Biochemist: The target is a putative sterol carrier protein from Bacillales, and the site is a mostly helical surface bordered by loops.

The target's sequence is: MSVEAALQEFTEKMEKNPEHIEDLTYTYEFRITDEKEGIYQLRIDQGKAEYSSSAQWEPKLVMEMKEEYFQKLANDDLNATMAYMSGKLKIKGDVSHALKFQSLIKKYQN

The starting nanobody is: EVQLVESGGGLVQPGGSLRLSCAASGFPFFMTTMYWVRQAPGKGLEWVSEIQGLDGITKYADSVEGRFTISRDNAKNTLYLQMNSLRPEDTAVYYCAKDNDDSLRYSWESASRGQGTLVTVSS

Here is the predicted structure of the unmutated complex.
């Protein structure tokens, strides 16, 4: 599954069940370090979720990692704290929101 | 198990200073947004200050800005509140609080709190 396909799946799940995203406006940016021009974004806006394959919005949280670790994160198979400590995940912005993002992903794993 | 233990409260004269500490354990403190909240006698909880993870952005209630400084020592898992130019209206039980990472919203109201430490500002 590609990074784009994973984001498409998450945004579809979030819009079908928006209870966890209803009161939020937030943009996440994912920088995939082993992909050329690997910038993706996820925007949550008051119960709506959409993604972009380019830098389209001003991000509040930037997470930088190799694709392998993005796929683990997207499948609730990455401990964000440990990934940050080991240098596999680099974070710019509100670092505490990485923990919140990990929790959000878990809610949509079915 | 999340544990938050406040200390450093006491009796101080108006214009004095006091430093509160909060020992934290049971969560990744260094990445966690932390709060100081207080409860004056007979009143509800009031947000005082917050600090983002690592050594991130700090914010203060208008009533304390310029007088109080929030800080953290991530190596010691300890949160601090330096309180200067204390006034009688700062008299309260002060609580250290951990943001709830199970919600996308930052809410000091739903944050986990310690037992508190009493600060009394009186001549």
């Amino acid at each position: 599954m590609s990074v784009e396909a994973a984001l498409q799946e998450f945004t579809e799940k979030m819009e079908k069940n928006p209870e966890h995203i209803e009161d939020l406006t937030y943009t996440y940016e994912f920088r995939i370090t082993d992909e050329k021009e690997g910038i993706y974004q996820l925007r949550i806006d008051q119960g709506k979720a959409e993604y972009s394959s380019s830098a389209q919005w001003e991000p509040k949280l930037v997470m930088e990692m190799k694709e392998e670790y993005f796929q683990k994160l997207a499948n609730d198979d990455l401990n964000a704290t440990m990934a940050y400590m080991s240098g596999k995940l680099k974070i710019k912005g509100d670092v505490s929101h990485a923990l919140k993002f990990q929790s959000l992903i878990k809610k949509y794993q079915n | 198990e999340v544990q938050l233990v406040e200390s450093g409260g006491g009796l101080v004269q108006p214009g004095g200073s006091l430093r509160l500490s909060c020992a934290a354990s049971g969560f990744p403190f260094f990445m966690t947004t932390m709060y100081w909240v207080r409860q004056a006698p007979g009143k509800g909880l009031e947000w005082v200050s917050e600090i983002q993870g690592l050594d991130g952005i700090t914010k203060y209630a208008d009533s304390v800005e310029g007088r109080f400084t929030i800080s953290r020592d991530n190596a010691k898992n300890t949160l601090y509140l330096q309180m200067n130019s204390l006034r009688p209206e700062d008299t309260a039980v002060y609580y250290c609080a951990k943001d709830n990472d199970d919600s996308l919203r930052y809410s000091w109201e739903s944050a986990s709190r310690g037992q508190g430490t009493l600060v009394t500002v009186s001549s």

How do they meet?

Structural biologist: With each chain numbered sequentially, CDR1 and CDR2 lie around target T81, Y84 and V95, while CDR3 surrounds target K100. Every structure and binding effect here is a computer prediction, not a measurement.

Biochemist: The start is our first incumbent, the design to beat. What does Q52H+G53K do?

Structural biologist: Predicted affinity falls sharply. In CDR2, Q52 and G53 only graze target D94 and V95, and the variant has no reliable placement. Lysine may not fit where glycine sits, but the swaps aren't separated.

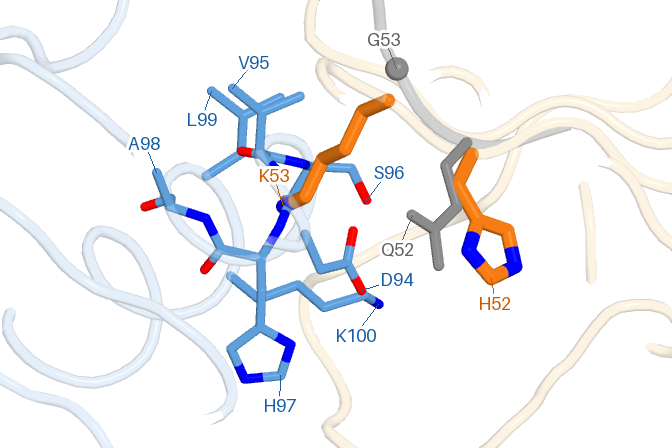
Q52H+G53K is overlaid on the earlier pose near target D94 and V95, with old side chains gray, new ones orange and target residues blue. Dashes in these pictures mark polar contacts in a single prediction; some don't hold up in repeat predictions, and the text doesn't count them.

Biochemist: And Q52G+Y106P?

Structural biologist: There is a large fall in predicted affinity. Y106 in CDR3 hydrogen-bonds to target D94, S96 and the H97 backbone. Proline lacks its ring and hydroxyl and constrains the loop, though Q52G may contribute and the new arrangement is uncertain.

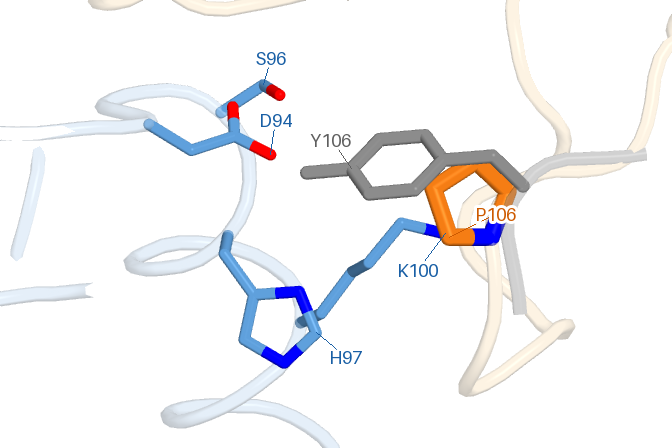
Y106P is overlaid on the earlier pose beside target D94, S96, H97 and K100.

Biochemist: What about R105W?

Structural biologist: Predicted affinity falls steeply. R105 in CDR3 rests against target D23, and its backbone bonds to target K100. A bulky aromatic may suit this polar spot poorly, but its contacts are unresolved.

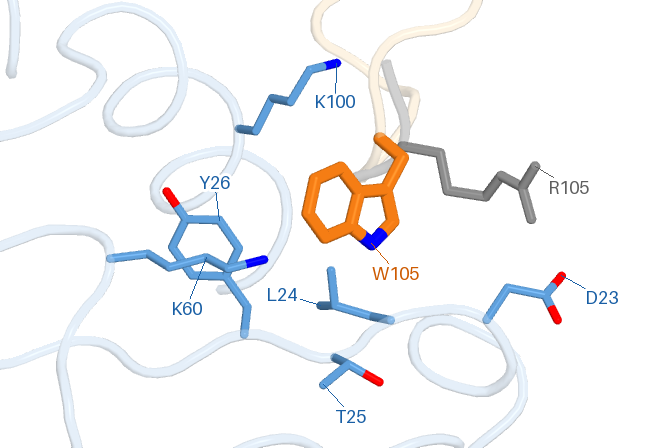
R105W appears with target D23, L24 and K100.

Biochemist: How does N100W fare?

Structural biologist: It falls far below the incumbent in predicted affinity. N100 bonds to target K100 through its own backbone, so tryptophan perhaps disturbs the shape of CDR3. No dependable pose confirms that.

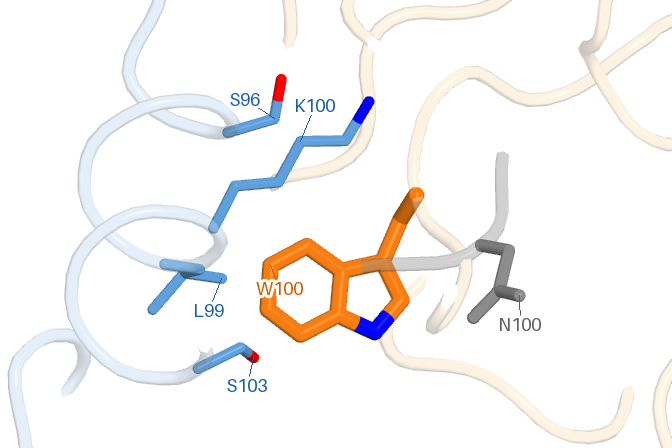
N100W is shown near target L99, K100 and S103.

Biochemist: And L104N?

Structural biologist: Predicted affinity falls. Binder L104 nestles among target L24, H97, K100 and L104. Asparagine can't be placed with confidence, but its polar amide probably makes a poor substitute for leucine's hydrophobic packing.

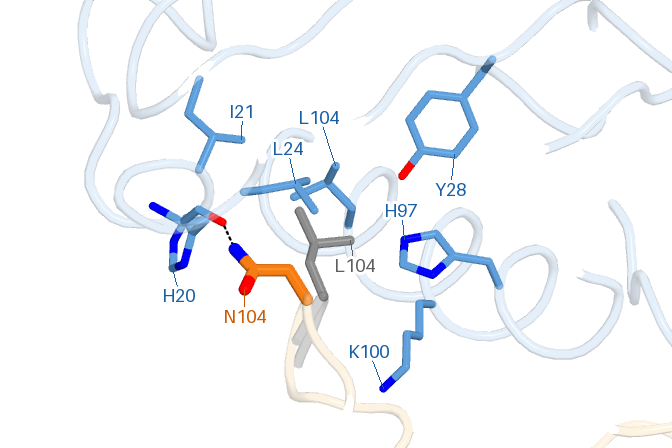
L104N sits among target L24, H97, K100 and L104.

Biochemist: What happens with D99R+Y106T?

Structural biologist: This round brings a fall in predicted affinity. D99 in CDR3 forms a salt bridge with target K100, which arginine would likely repel, while threonine lacks tyrosine's reach. Either could matter, and the variant's pose is unclear.

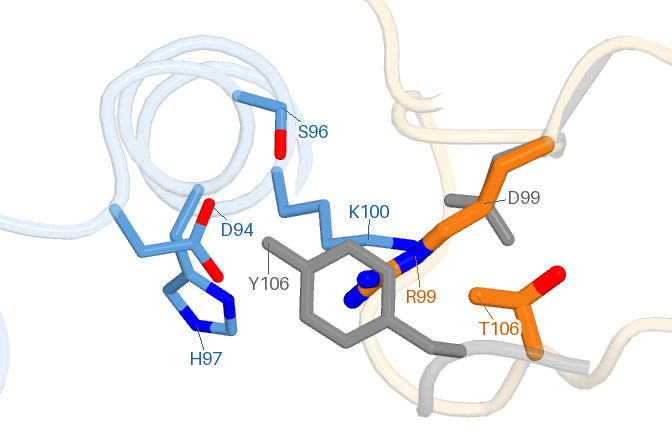
D99R+Y106T is laid onto the earlier pose near target D94 and K100.

Biochemist: And D102G+R105Q?

Structural biologist: Predicted affinity rises, making this the incumbent. Binder position 102 trades a hydrogen bond to target S103 for one from its backbone to target K107. Q105 keeps the backbone bond to target K100 and replaces packing on target D23 with a bond to that residue's backbone, a natural partner for an amide. This round alone can't divide the credit.

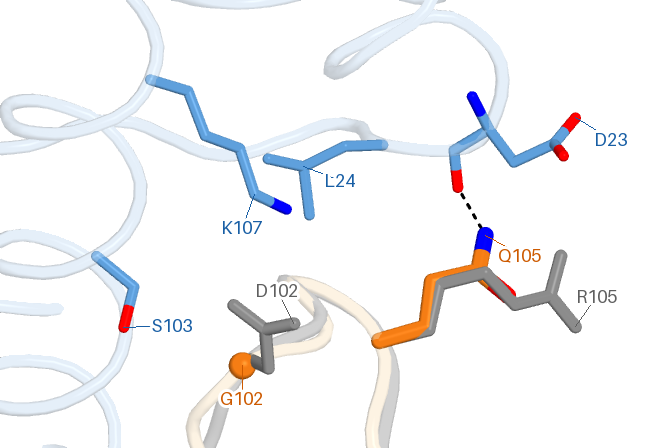
D102G+R105Q is shown with target D23, S103 and K107.

Biochemist: What does M31F+L104F do on that background?

Structural biologist: Predicted affinity falls a long way. M31 in CDR1 touches target T81, V95 and L99, and binder L104 touches target I21, L24, K100 and L104. Rigid rings may crowd either patch, though there is no trustworthy pose to check.

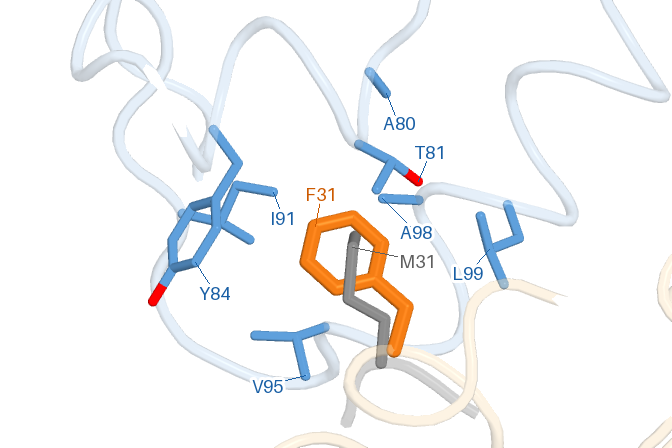
M31F appears among target T81, V95 and L99.

Biochemist: How about F30W+S103L?

Structural biologist: Again, the fall in predicted affinity is large. F30 in CDR1 lies against target T81, Y84 and M85, and the backbone of binder S103 bonds to target K100. Both swaps add bulk, possibly too much, and the new contacts are uncertain.

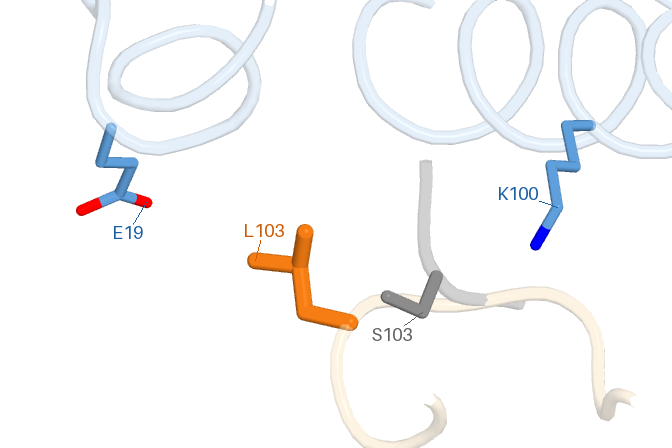
S103L is overlaid on the earlier pose with target E19 and K100.

Biochemist: And Q52R+Y106V?

Structural biologist: Predicted affinity falls. R52 now leans on target D94. V106 touches target H97 and K100 and bonds through its backbone to target Y26, but tyrosine's bonds to target D94 and H97 disappear, as does G102's to target K107. The losses seemingly outweigh the gains.

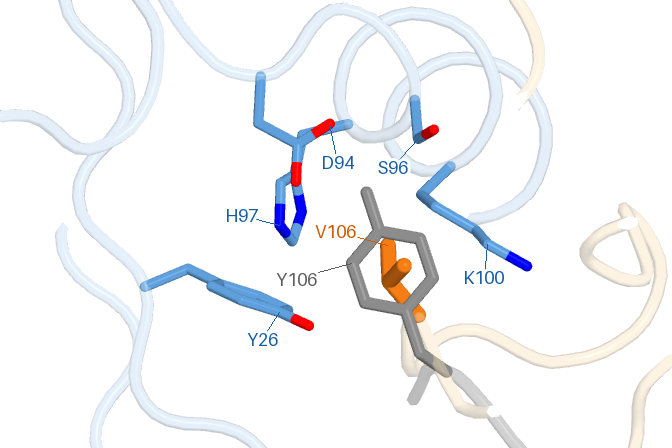
Y106V is shown with target Y26, D94, H97 and K100.

Biochemist: What does G102D do?

Structural biologist: Predicted affinity rises, and the swap is kept. Both residues make the same backbone bond to target K107, so the contacts don't explain it. The new incumbent differs from the start only by R105Q, which shows that glutamine is favored on its own.

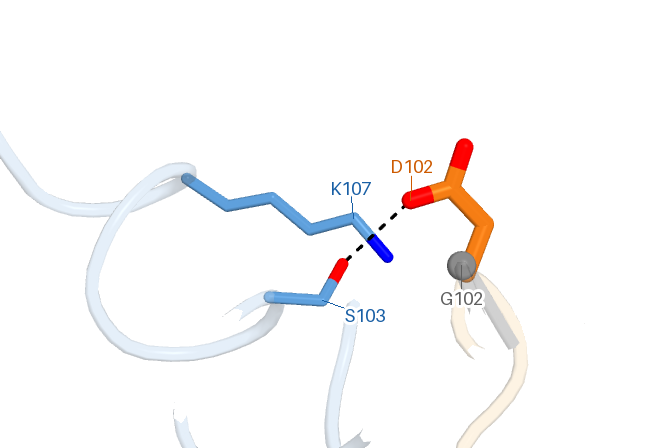
G102D appears beside target S103 and K107.

Biochemist: And S103D+L104T?

Structural biologist: Predicted affinity falls heavily. Binder S103 supplies a backbone bond to target K100, and binder L104 covers the patch around target I21 and L24. Threonine may underfill that patch, or the added charge may unsettle the loop; neither new residue is reliably placed.

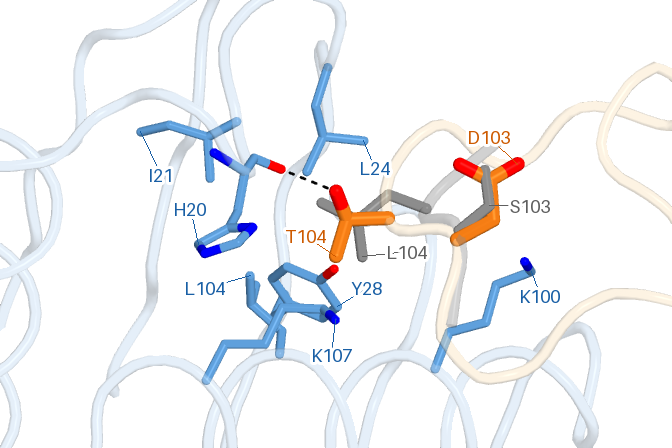
S103D+L104T is shown near target I21, L24, K100 and L104.

Biochemist: What about G53K+Y106F?

Structural biologist: A steep fall in predicted affinity follows, with no clear pose. Phenylalanine lacks the hydroxyl that tyrosine can offer target D94 and H97, while lysine adds bulk where G53 skims target V95 and S96. Neither swap is isolated.

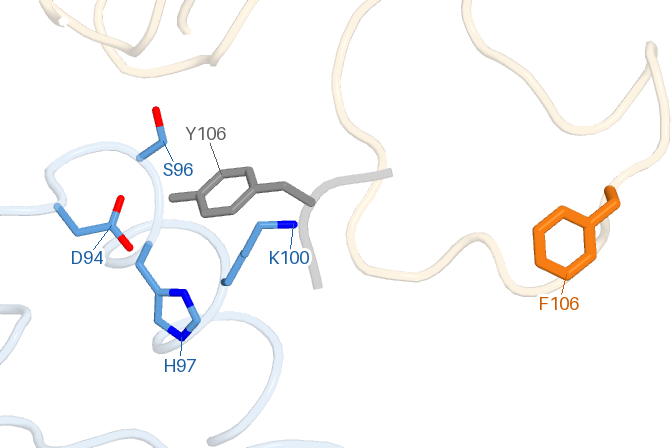
Y106F is laid onto the earlier pose near target D94, S96 and H97.

Biochemist: And Y106D alone?

Structural biologist: Predicted affinity falls. Aspartate forms a salt bridge with target K100 and bonds to target H97, but it puts negative charge near target D94, which tyrosine both covers and bonds to. Repulsion and the missing ring plausibly cost more than the bridge returns.

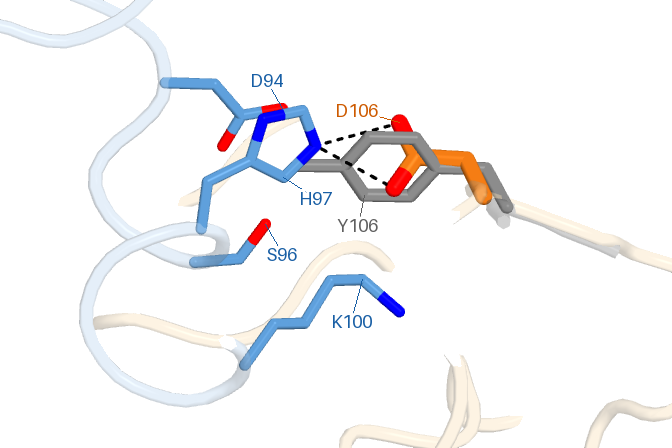
Y106D sits among target D94, S96, H97 and K100.

Biochemist: How does D101A+D102E compare?

Structural biologist: It gives a rise in predicted affinity and becomes the incumbent. A101 touches target L99 as aspartate does, without putting a charge against leucine. The longer E102 keeps the backbone bond to target K107, adding a salt bridge there and a hydrogen bond to target S103. Either swap could help.

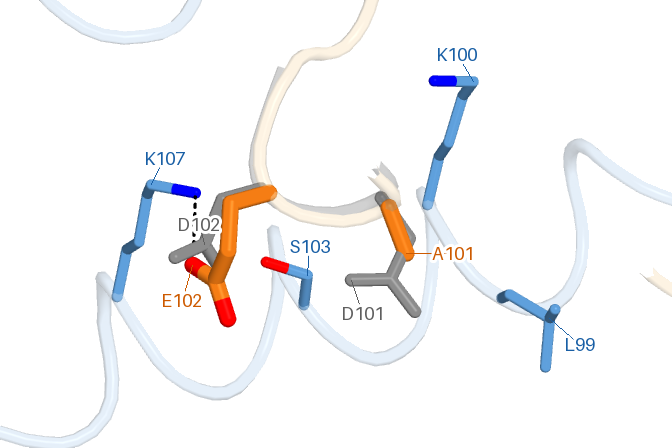
D101A+D102E appears with target L99, S103 and K107.

Biochemist: Then A101K?

Structural biologist: Predicted affinity falls. Both residues touch target L99, so the contacts offer no clear reason. Positive charge near target K100 is one possibility.

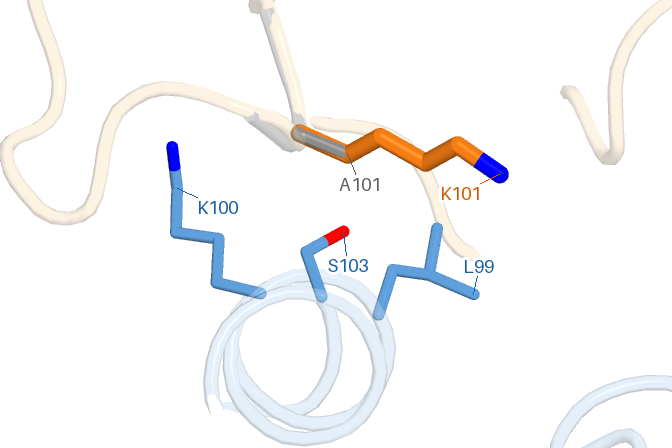
A101K is shown beside target L99, K100 and S103.

Biochemist: And F30M+A101R?

Structural biologist: Here predicted affinity falls sharply. Methionine removes the ring lying against target Y84 and M85, and arginine brings bulk and charge where alanine meets target L99. Both are suspects, and the variant's placement is unreliable.

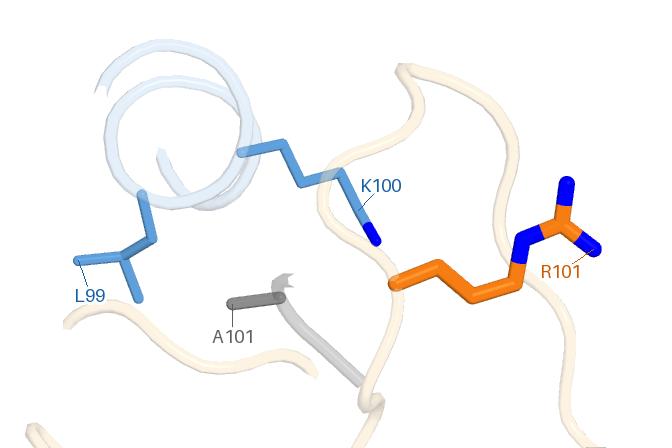
A101R is overlaid on the earlier pose near target L99 and K100.

Biochemist: What does P28E do?

Structural biologist: The result is a fall in predicted affinity. P28 in CDR1 touches target T81 and L99, whereas glutamate keeps only T81. A101 also loses target L99, and E102 its bond to target S103. Compact, nonpolar proline probably seats this edge better.

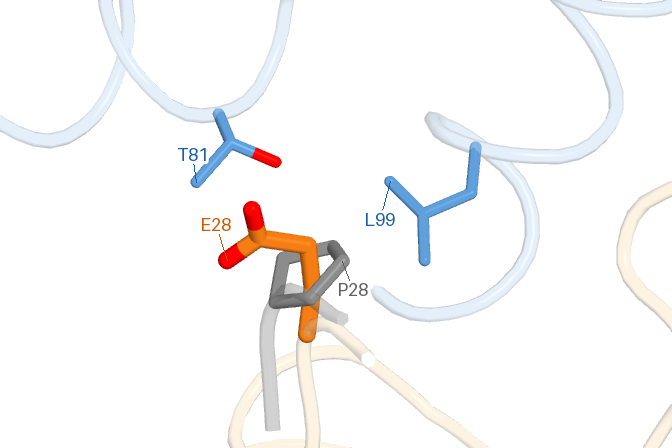
P28E appears with target T81 and L99.

Biochemist: And E102W?

Structural biologist: Predicted affinity rises, so the swap stays. Tryptophan gives up glutamate's salt bridge and side-chain hydrogen bond but spreads across target S103, K106 and K107, keeping the backbone bond to K107. Its broad ring likely suits the lysines' hydrocarbon stems. A101 also gains a backbone bond to target S103, and binder L104 reaches target K107.

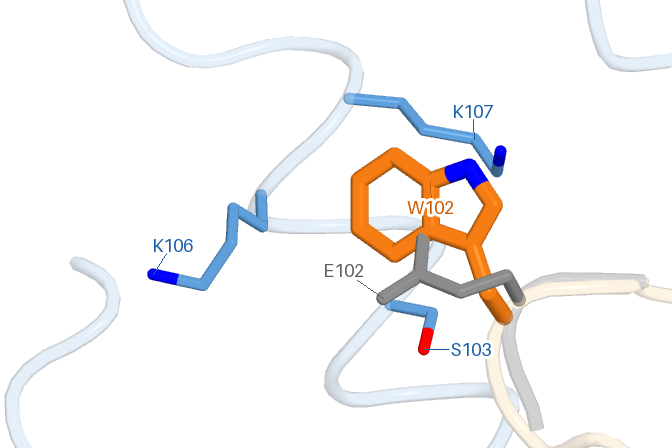
E102W is shown against target S103, K106 and K107.

Biochemist: Which design ranks highest overall?

Structural biologist: The start with D101A+D102W+R105Q, whose predicted affinity is far higher and whose interface is modelled with confidence. Its sequence is: EVQLVESGGGLVQPGGSLRLSCAASGFPFFMTTMYWVRQAPGKGLEWVSEIQGLDGITKYADSVEGRFTISRDNAKNTLYLQMNSLRPEDTAVYYCAKDNAWSLQYSWESASRGQGTLVTVSS

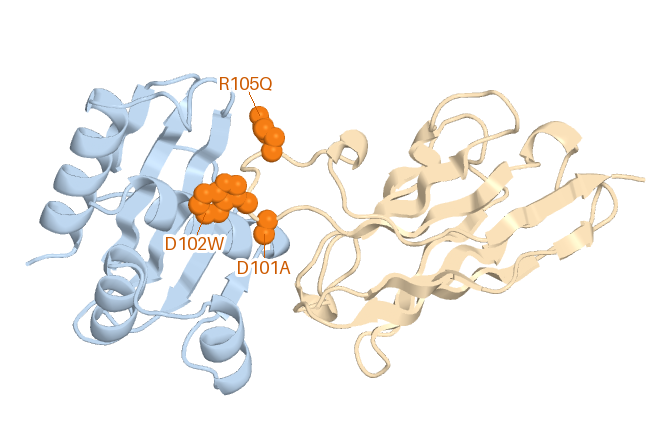
The whole complex shows the target in pale blue and the binder in pale orange, with the D101A+D102W+R105Q side chains as orange spheres.

Biochemist: So what does this target want from a binder?

Structural biologist: The predictions favor nonpolar P28, F30, M31 and L54 over the patch around target T81, Y84 and L99, with T33 bonding to target S96. They favor a CDR3 that holds target K100 through acidic D99 and backbone bonds, with small A101, broad W102, hydrophobic L104, an amide at 105 and tyrosine at 106.

Single swaps argue against tryptophan at binder 100 or 105, acids at 28 or 106, lysine at 101 and asparagine at 104. Changes at 30, 31, 52, 53, 99 and 103 lose in pairs and never appear alone, so those warnings are less certain.